Side-chain swaps in a minibinder for a BrnT family toxin

The target is a bacterial BrnT family toxin.

Target sequence: MHERRFSWGANKAEANQQKHGVRFTDAVFVFGDPYRTERLDDRYGYGEERWVTTGMVRGRVLVVVYTEDTDEDNTTRLISARRARRDEQEGHYRARHRGS

Starting binder, the first reference: PPTEAEAFAIIQFLKGALSVLPDDPEAVAAAKQIYEELEAALGGSEALAASLNDLEEMIDTLEDRNERLERRQQRQGQGRRQ

Modelled complex:
Amino acid sequence: MHERRFSWGANKAEANQQKHGVRFTDAVFVFGDPYRTERLDDRYGYGEERWVTTGMVRGRVLVVVYTEDTDEDNTTRLISARRARRDEQEGHYRARHRGS
Amino acid sequence: PPTEAEAFAIIQFLKGALSVLPDDPEAVAAAKQIYEELEAALGGSEALAASLNDLEEMIDTLEDRNERLERRQQRQGQGRRQ
Repeated sequence: MHERRFSWGANKAEANQQKHGVRFTDAVFVFGDPYRTERLDDRYGYGEERWVTTGMVRGRVLVVVYTEDTDEDNTTRLISARRARRDEQEGHYRARHRGS
Repeated sequence: PPTEAEAFAIIQFLKGALSVLPDDPEAVAAAKQIYEELEAALGGSEALAASLNDLEEMIDTLEDRNERLERRQQRQGQGRRQ
């Protein structure tokens, strides 16, 4: 079973586009980057697991915050998406070179 | 407007407060209002960029979770209301 589904709040997606210039419909392609990295963000008590992934979409490195949707199987819920800061871009490029 | 040092301290305080009040929508809303003021005043600061990203993403996470919990409660309660 490799079909990943995506969901998000419509207001959150609109706010994300207005603030960061990234559509969630584009951000989902980060999960298709074979060199993407991810980490569990366990710094705070969110009541659910919060994940952060970094990967490339059409030549731009994005940082996407997501969780697994407990109401639907195999559904990833996007929370925010933005372009990576310079330090984050450099980290991604190092990981990409190691994997090549 | 606050200095970068004052804003950094406010950001750390808000992250700490939300860590002990993640299920309190009023606390999240108050933090969001303060975040928006800091972003408007200092959103271009390279020194604060990581801290502002962290706070925004924490607020977005808690808002989304609290909204989903509210919808779950509404679905559970729909059959009994009237």

All structures and binding outcomes here are computational predictions, and none has been measured.

Problem. A50G/D64L/R68K/R71Y alters binder helix 3. A50 grazes target R85, D64 salt-bridges target R77, R68 pairs with target E48, and R68 and R71 lie near R77. Is the binder predicted to become less sticky?

Solution. Yes, much less, with no reliable pose. Losing the acid that offsets R77 may contribute, but no swap is isolated.

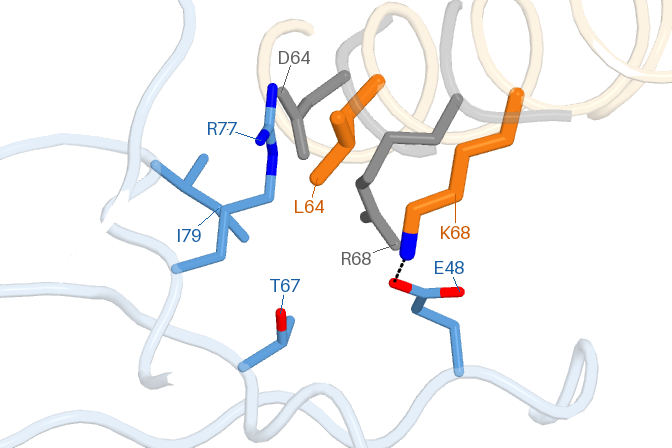
D64L/R68K near target E48 and R77, with old side chains gray, new ones orange and target residues blue. Dashes in these pictures mark polar contacts in a single prediction; the text follows the consensus of the predictions, so the two can differ.

Problem. R68Y/R72Y replaces helix 3 arginines that pair with target E48 and D71, respectively. Is predicted binding stronger or weaker?

Solution. Far weaker, and the placement is uncertain. Neutral tyrosines cannot form salt bridges, which these acids probably favor.

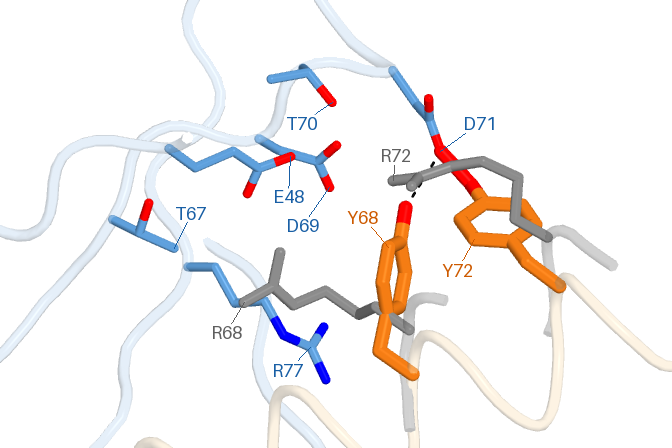
R68Y/R72Y near target E48 and D71.

Problem. In helix 3, E57 salt-bridges target R50 and R82, and M58 rests on target Y44. Is E57P/M58L expected to bind worse than the reference?

Solution. Yes, far worse, with no dependable pose. Proline lacks the backbone NH a helix needs and may distort this one.

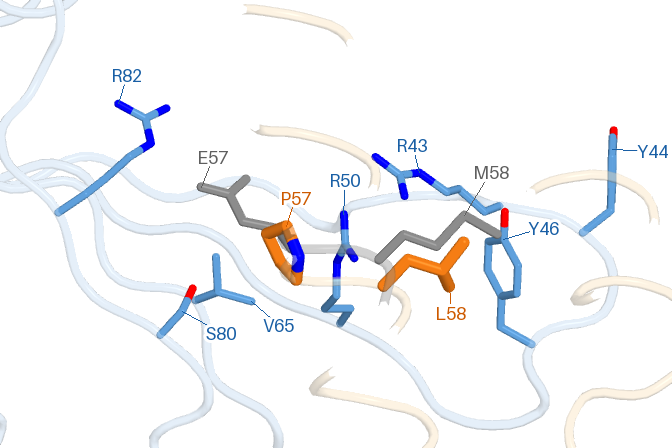
E57P/M58L near target Y44, R50 and R82.

Problem. D54E/E63V changes helix 3 acids that pair with target R43 and K12, respectively. Does predicted stickiness drop?

Solution. Yes. E54 keeps its salt bridge, while V63 only brushes K12, making the lost charge pair the likelier cause.

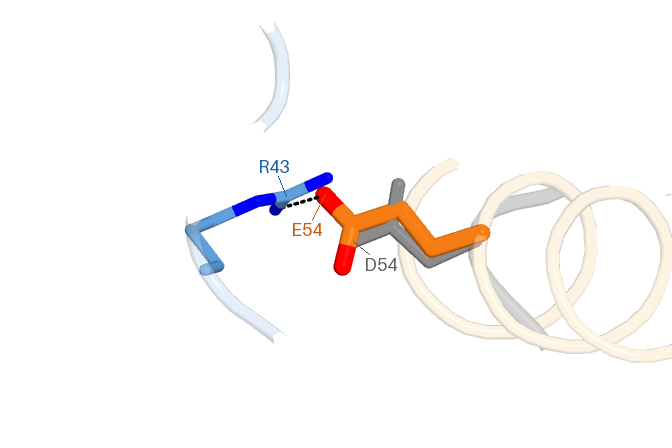
D54E beside target R43.

Problem. D64P/R68Y replaces the binder's partners for target R77 and E48. Which word fits the modelled binding, stronger or weaker?

Solution. Weaker, by a wide margin, and no convincing pose emerges. Both charges disappear, and proline probably disrupts helix 3.

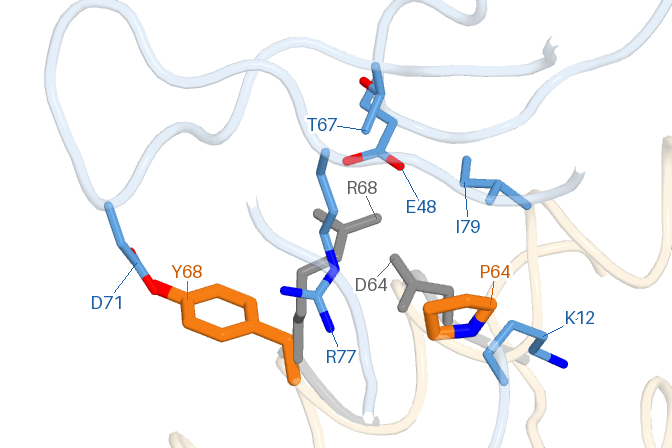
D64P/R68Y laid onto the earlier design's pose, near target E48 and R77.

Problem. Consider K15Q/E57A/L62A/R65Q. K15 in helix 1 lies against target Y44. In helix 3, E57 pairs with target R50 and R82, L62 touches target Y46, and R65 hydrogen-bonds to that tyrosine's backbone. Is predicted binding worse?

Solution. No, it is better, and this becomes the reference. Q15 grazes target R43, A57 grazes target R50 and V65, and A62 has no steady contact. Q65 hydrogen-bonds to the target's E48 backbone, and binder R68 gains a salt bridge to target D69. The contacts do not clearly explain the gain, but E57's salt bridges appear dispensable.

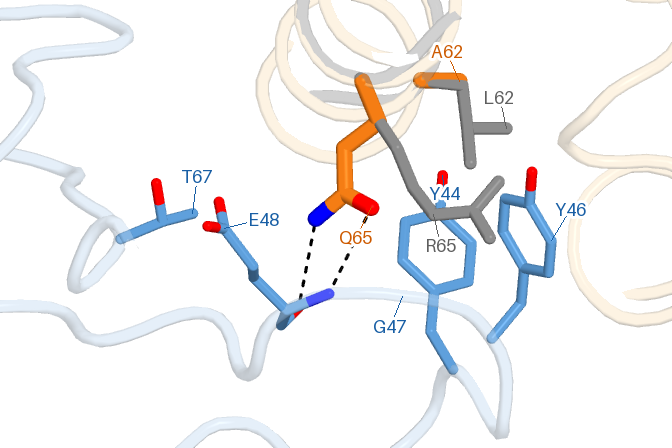
R65Q/L62A near target Y46, G47 and E48.

Problem. In helix 3, E56 salt-bridges target K19 and hydrogen-bonds to target H20, while E67 has no steady partner. Is E56R/E67R predicted to be less sticky?

Solution. Yes, far less, with no trustworthy pose. Reversing these charges likely repels a target surface rich in lysine and arginine.

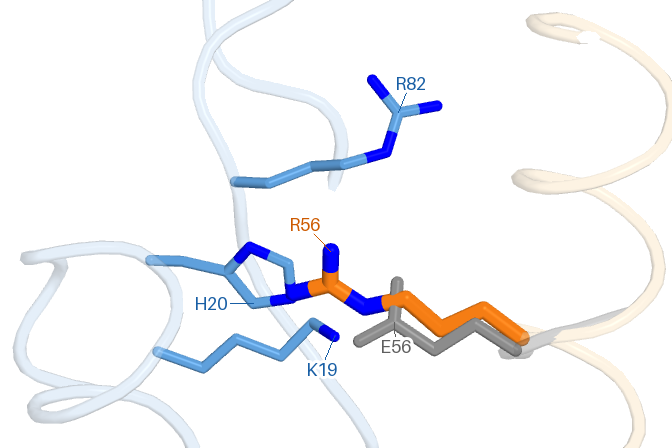
E56R laid onto the earlier design's pose, near target K19 and H20.

Problem. Take S19A/D60E/Q65K/R75Y. S19 in helix 1 brushes target R43 and Y44. In helix 3, D60 salt-bridges target K12, Q65 bonds to the target's E48 backbone, and R75 has no stable contact. Is computed binding stronger or weaker?

Solution. Much weaker. A19 grazes target Y44 and G45, and Y75 finds no partner. K65 touches target G47 without the backbone bond, and E60 loses the salt bridge despite keeping its charge, suggesting that length matters there.

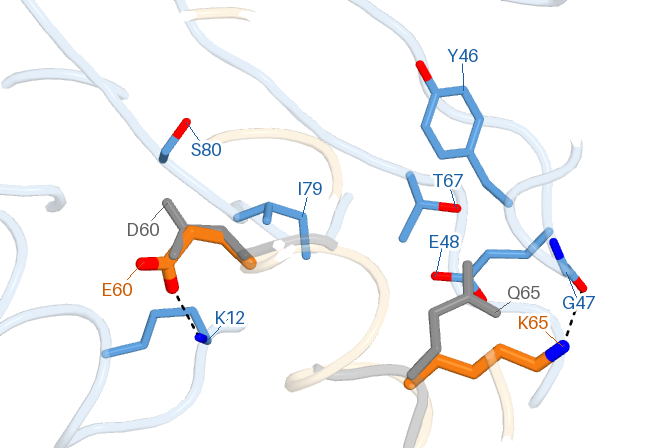
Q65K/D60E near target K12, G47 and E48.

Problem. P22, in a binder loop, rests on target Y46, and Y35 in helix 2 hydrogen-bonds to target K19. Is P22H/Y35F a worse binder in the prediction?

Solution. No, a better one, and it is the new reference. H22 still meets Y46, while F35 only skims K19. Histidine's aromatic ring may suit the tyrosine, though either swap could be responsible.

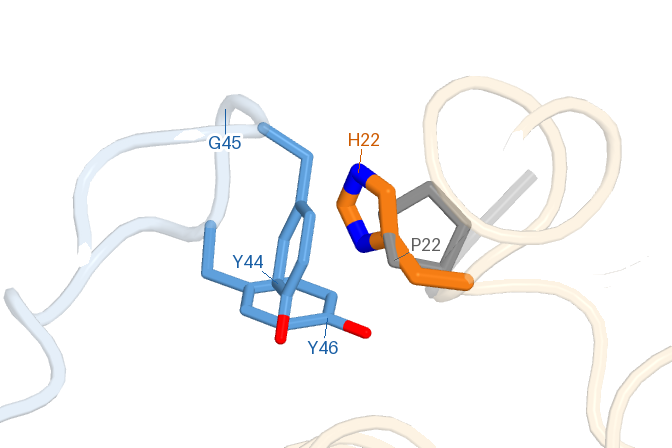
P22H beside target Y44, G45 and Y46.

Problem. In helix 3, E63 pairs with target K12, while R68 pairs with target E48 and D69 and lies against target R77. Does E63I/R68K lower the expected stickiness?

Solution. Yes, greatly. I63 loses K12. K68 keeps its salt bridges and adds target D71, but leaves R77. The added charge pair apparently cannot offset the losses.

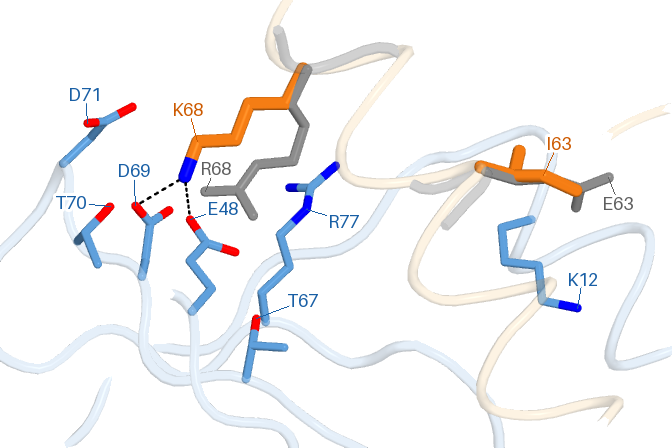
R68K/E63I near target K12, E48, D69, D71 and R77.

Problem. Q15 in helix 1 now has no steady contact, and Q65 in helix 3 just reaches target E48. Does Q15L/Q65R make predicted binding stronger or weaker?

Solution. Stronger, so both swaps enter the reference. L15 settles against target Y44, and R65 lies along target G47 and E48, hydrogen-bonding to the G47 backbone. Binder S19 also gains a bond to the target's G45 backbone. Together they probably grip this tyrosine- and glycine-rich loop more snugly.

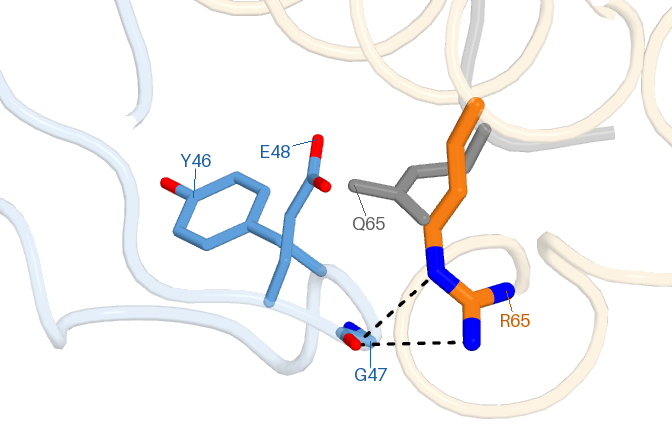
Q65R beside target Y46, G47 and E48.

Problem. Q12 in helix 1 grazes target Y44, and R68 in helix 3 salt-bridges target E48. Is Q12W/R68H computed to bind worse than the reference?

Solution. Yes, worse. W12 makes no lasting contact. H68 still touches target R77 but loses E48, plausibly because histidine is shorter and mostly neutral.

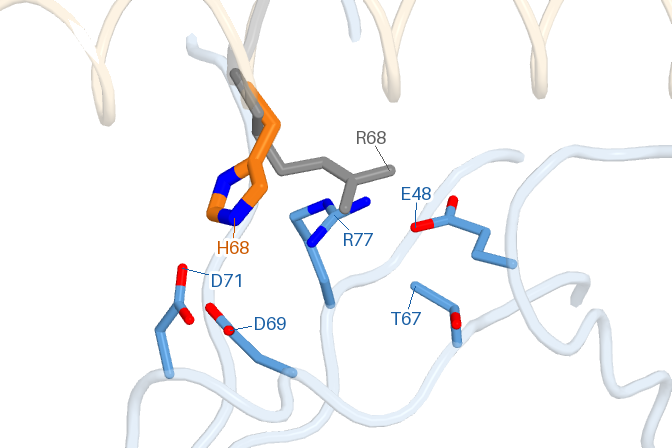
R68H near target E48 and R77.

Problem. In helix 3, A50 brushes target R85, while N53 hydrogen-bonds to it and leans on target R82. Is A50S/N53V predicted to be less sticky?

Solution. Yes, much less. S50 still brushes R85, and V53 keeps R82 but cannot make the hydrogen bond. That loss may matter, as may valine's poor fit to helices.

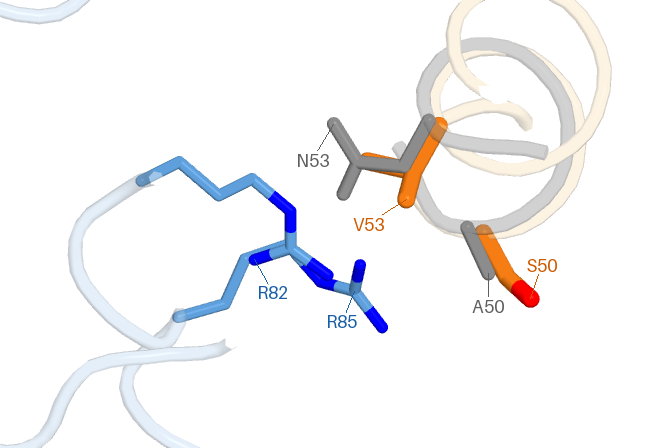
N53V/A50S near target R82 and R85.

Problem. Consider F35Y/A50R/E63W/R65S. F35 in helix 2 skims target K19. In helix 3, A50 skims target R85, E63 pairs with target K12, and R65 bonds to the target's G47 backbone. Is modelled binding stronger or weaker?

Solution. Far weaker, without a credible pose. Possible causes include the lost acid, serine's short reach and a new positive charge beside R85.

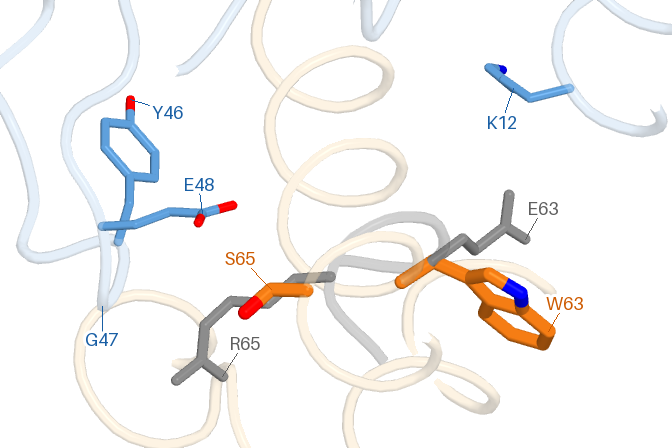
R65S/E63W near target K12, G47 and E48.

Problem. A57L/E67A alters helix 3, where A57 hydrogen-bonds through its backbone to target R50 and E67 has no steady partner. Is predicted binding worse?

Solution. Yes, far worse. L57 keeps the bond and presses on target R50 and V65, while A67 makes no stable contact. Binder N53 loses its bond to target R85, and binder T61 leaves target I79, so leucine's bulk may shift the helix.

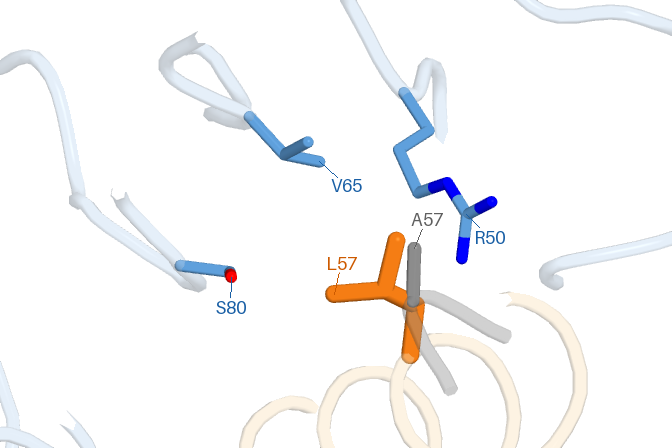
A57L near target R50, V65 and S80.

Problem. S19 in helix 1 touches target Y44 and bonds to the target's G45 backbone, and the binder's loop residue H22 rests on target Y46. Does S19D/H22K reduce modelled stickiness?

Solution. Yes. D19 retains only Y44, K22 touches G45 and Y46, and binder R65 loses its bond to target G47. Unlike serine, aspartate has no hydroxyl to donate a hydrogen bond, which may loosen the hold on this loop.

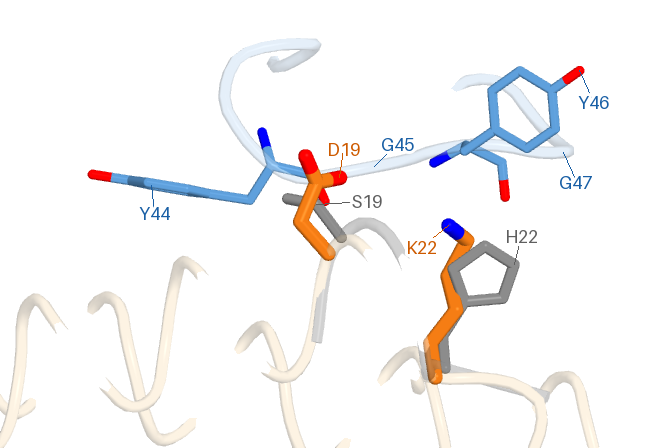
H22K/S19D near target Y44, G45 and Y46.

Problem. H22E/N53E changes the binder's loop contact with target Y46 and its helix 3 contact with target R82 and R85. Is expected binding stronger or weaker?

Solution. Much weaker. E53 salt-bridges both arginines but sits near the like-charged target E88. E22 moves to target Y44, binder S19 loses target G45, and binder M58 loses Y46. The disturbed loop contacts may outweigh the new salt bridges.

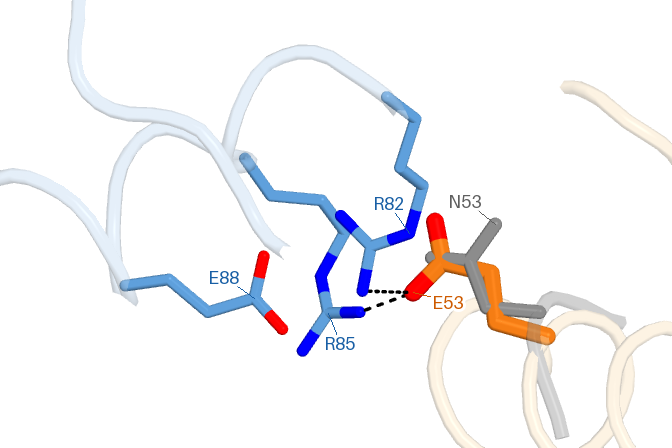
N53E near target R82, R85 and E88.

The best design overall is the reference reached with Q15L/Q65R. It differs from the start by K15L/P22H/Y35F/E57A/L62A, has a confidently modelled interface, and is predicted to bind far better.

Final sequence: PPTEAEAFAIIQFLLGALSVLHDDPEAVAAAKQIFEELEAALGGSEALAASLNDLEAMIDTAEDRNERLERRQQRQGQGRRQ

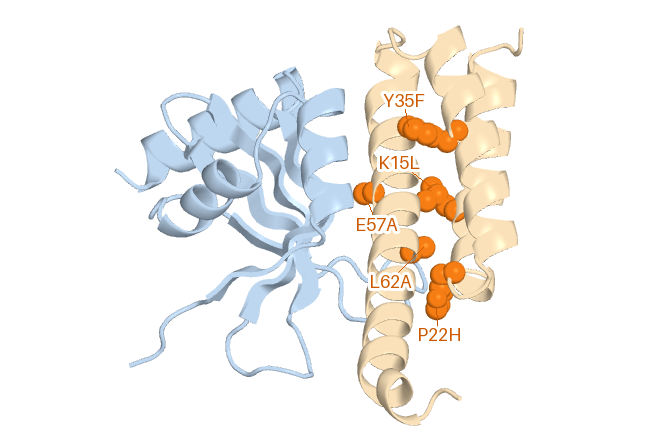
The final complex, with the target pale blue, the binder pale orange and side chains that differ from the start as orange spheres.

Since swaps always come in groups, the preferences at single positions remain inferences. The predictions favor a binder whose helix 3 matches the target's charges: D54 for target R43, E56 for target K19 and H20, D60 and E63 for target K12, D64 for target R77, and R68 and R72 for target E48 and D71. Binder E39 in helix 2 also pairs with K19.

Around the target's Y44 to E48 loop, they favor nonpolar L15 and M58, the ring of H22, close packing by T61, and backbone hydrogen bonds from S19 and R65. Small A57 is favored beside target R50, and neutral, polar N53 beside target R82 and R85.

The predictions disfavor designs with proline within helix 3, leucine at binder position 57, a positive charge at 56, charged side chains at 19 or 22, or replacements for E63 or R68. Extra salt bridges do not appear to make up for losing these contacts.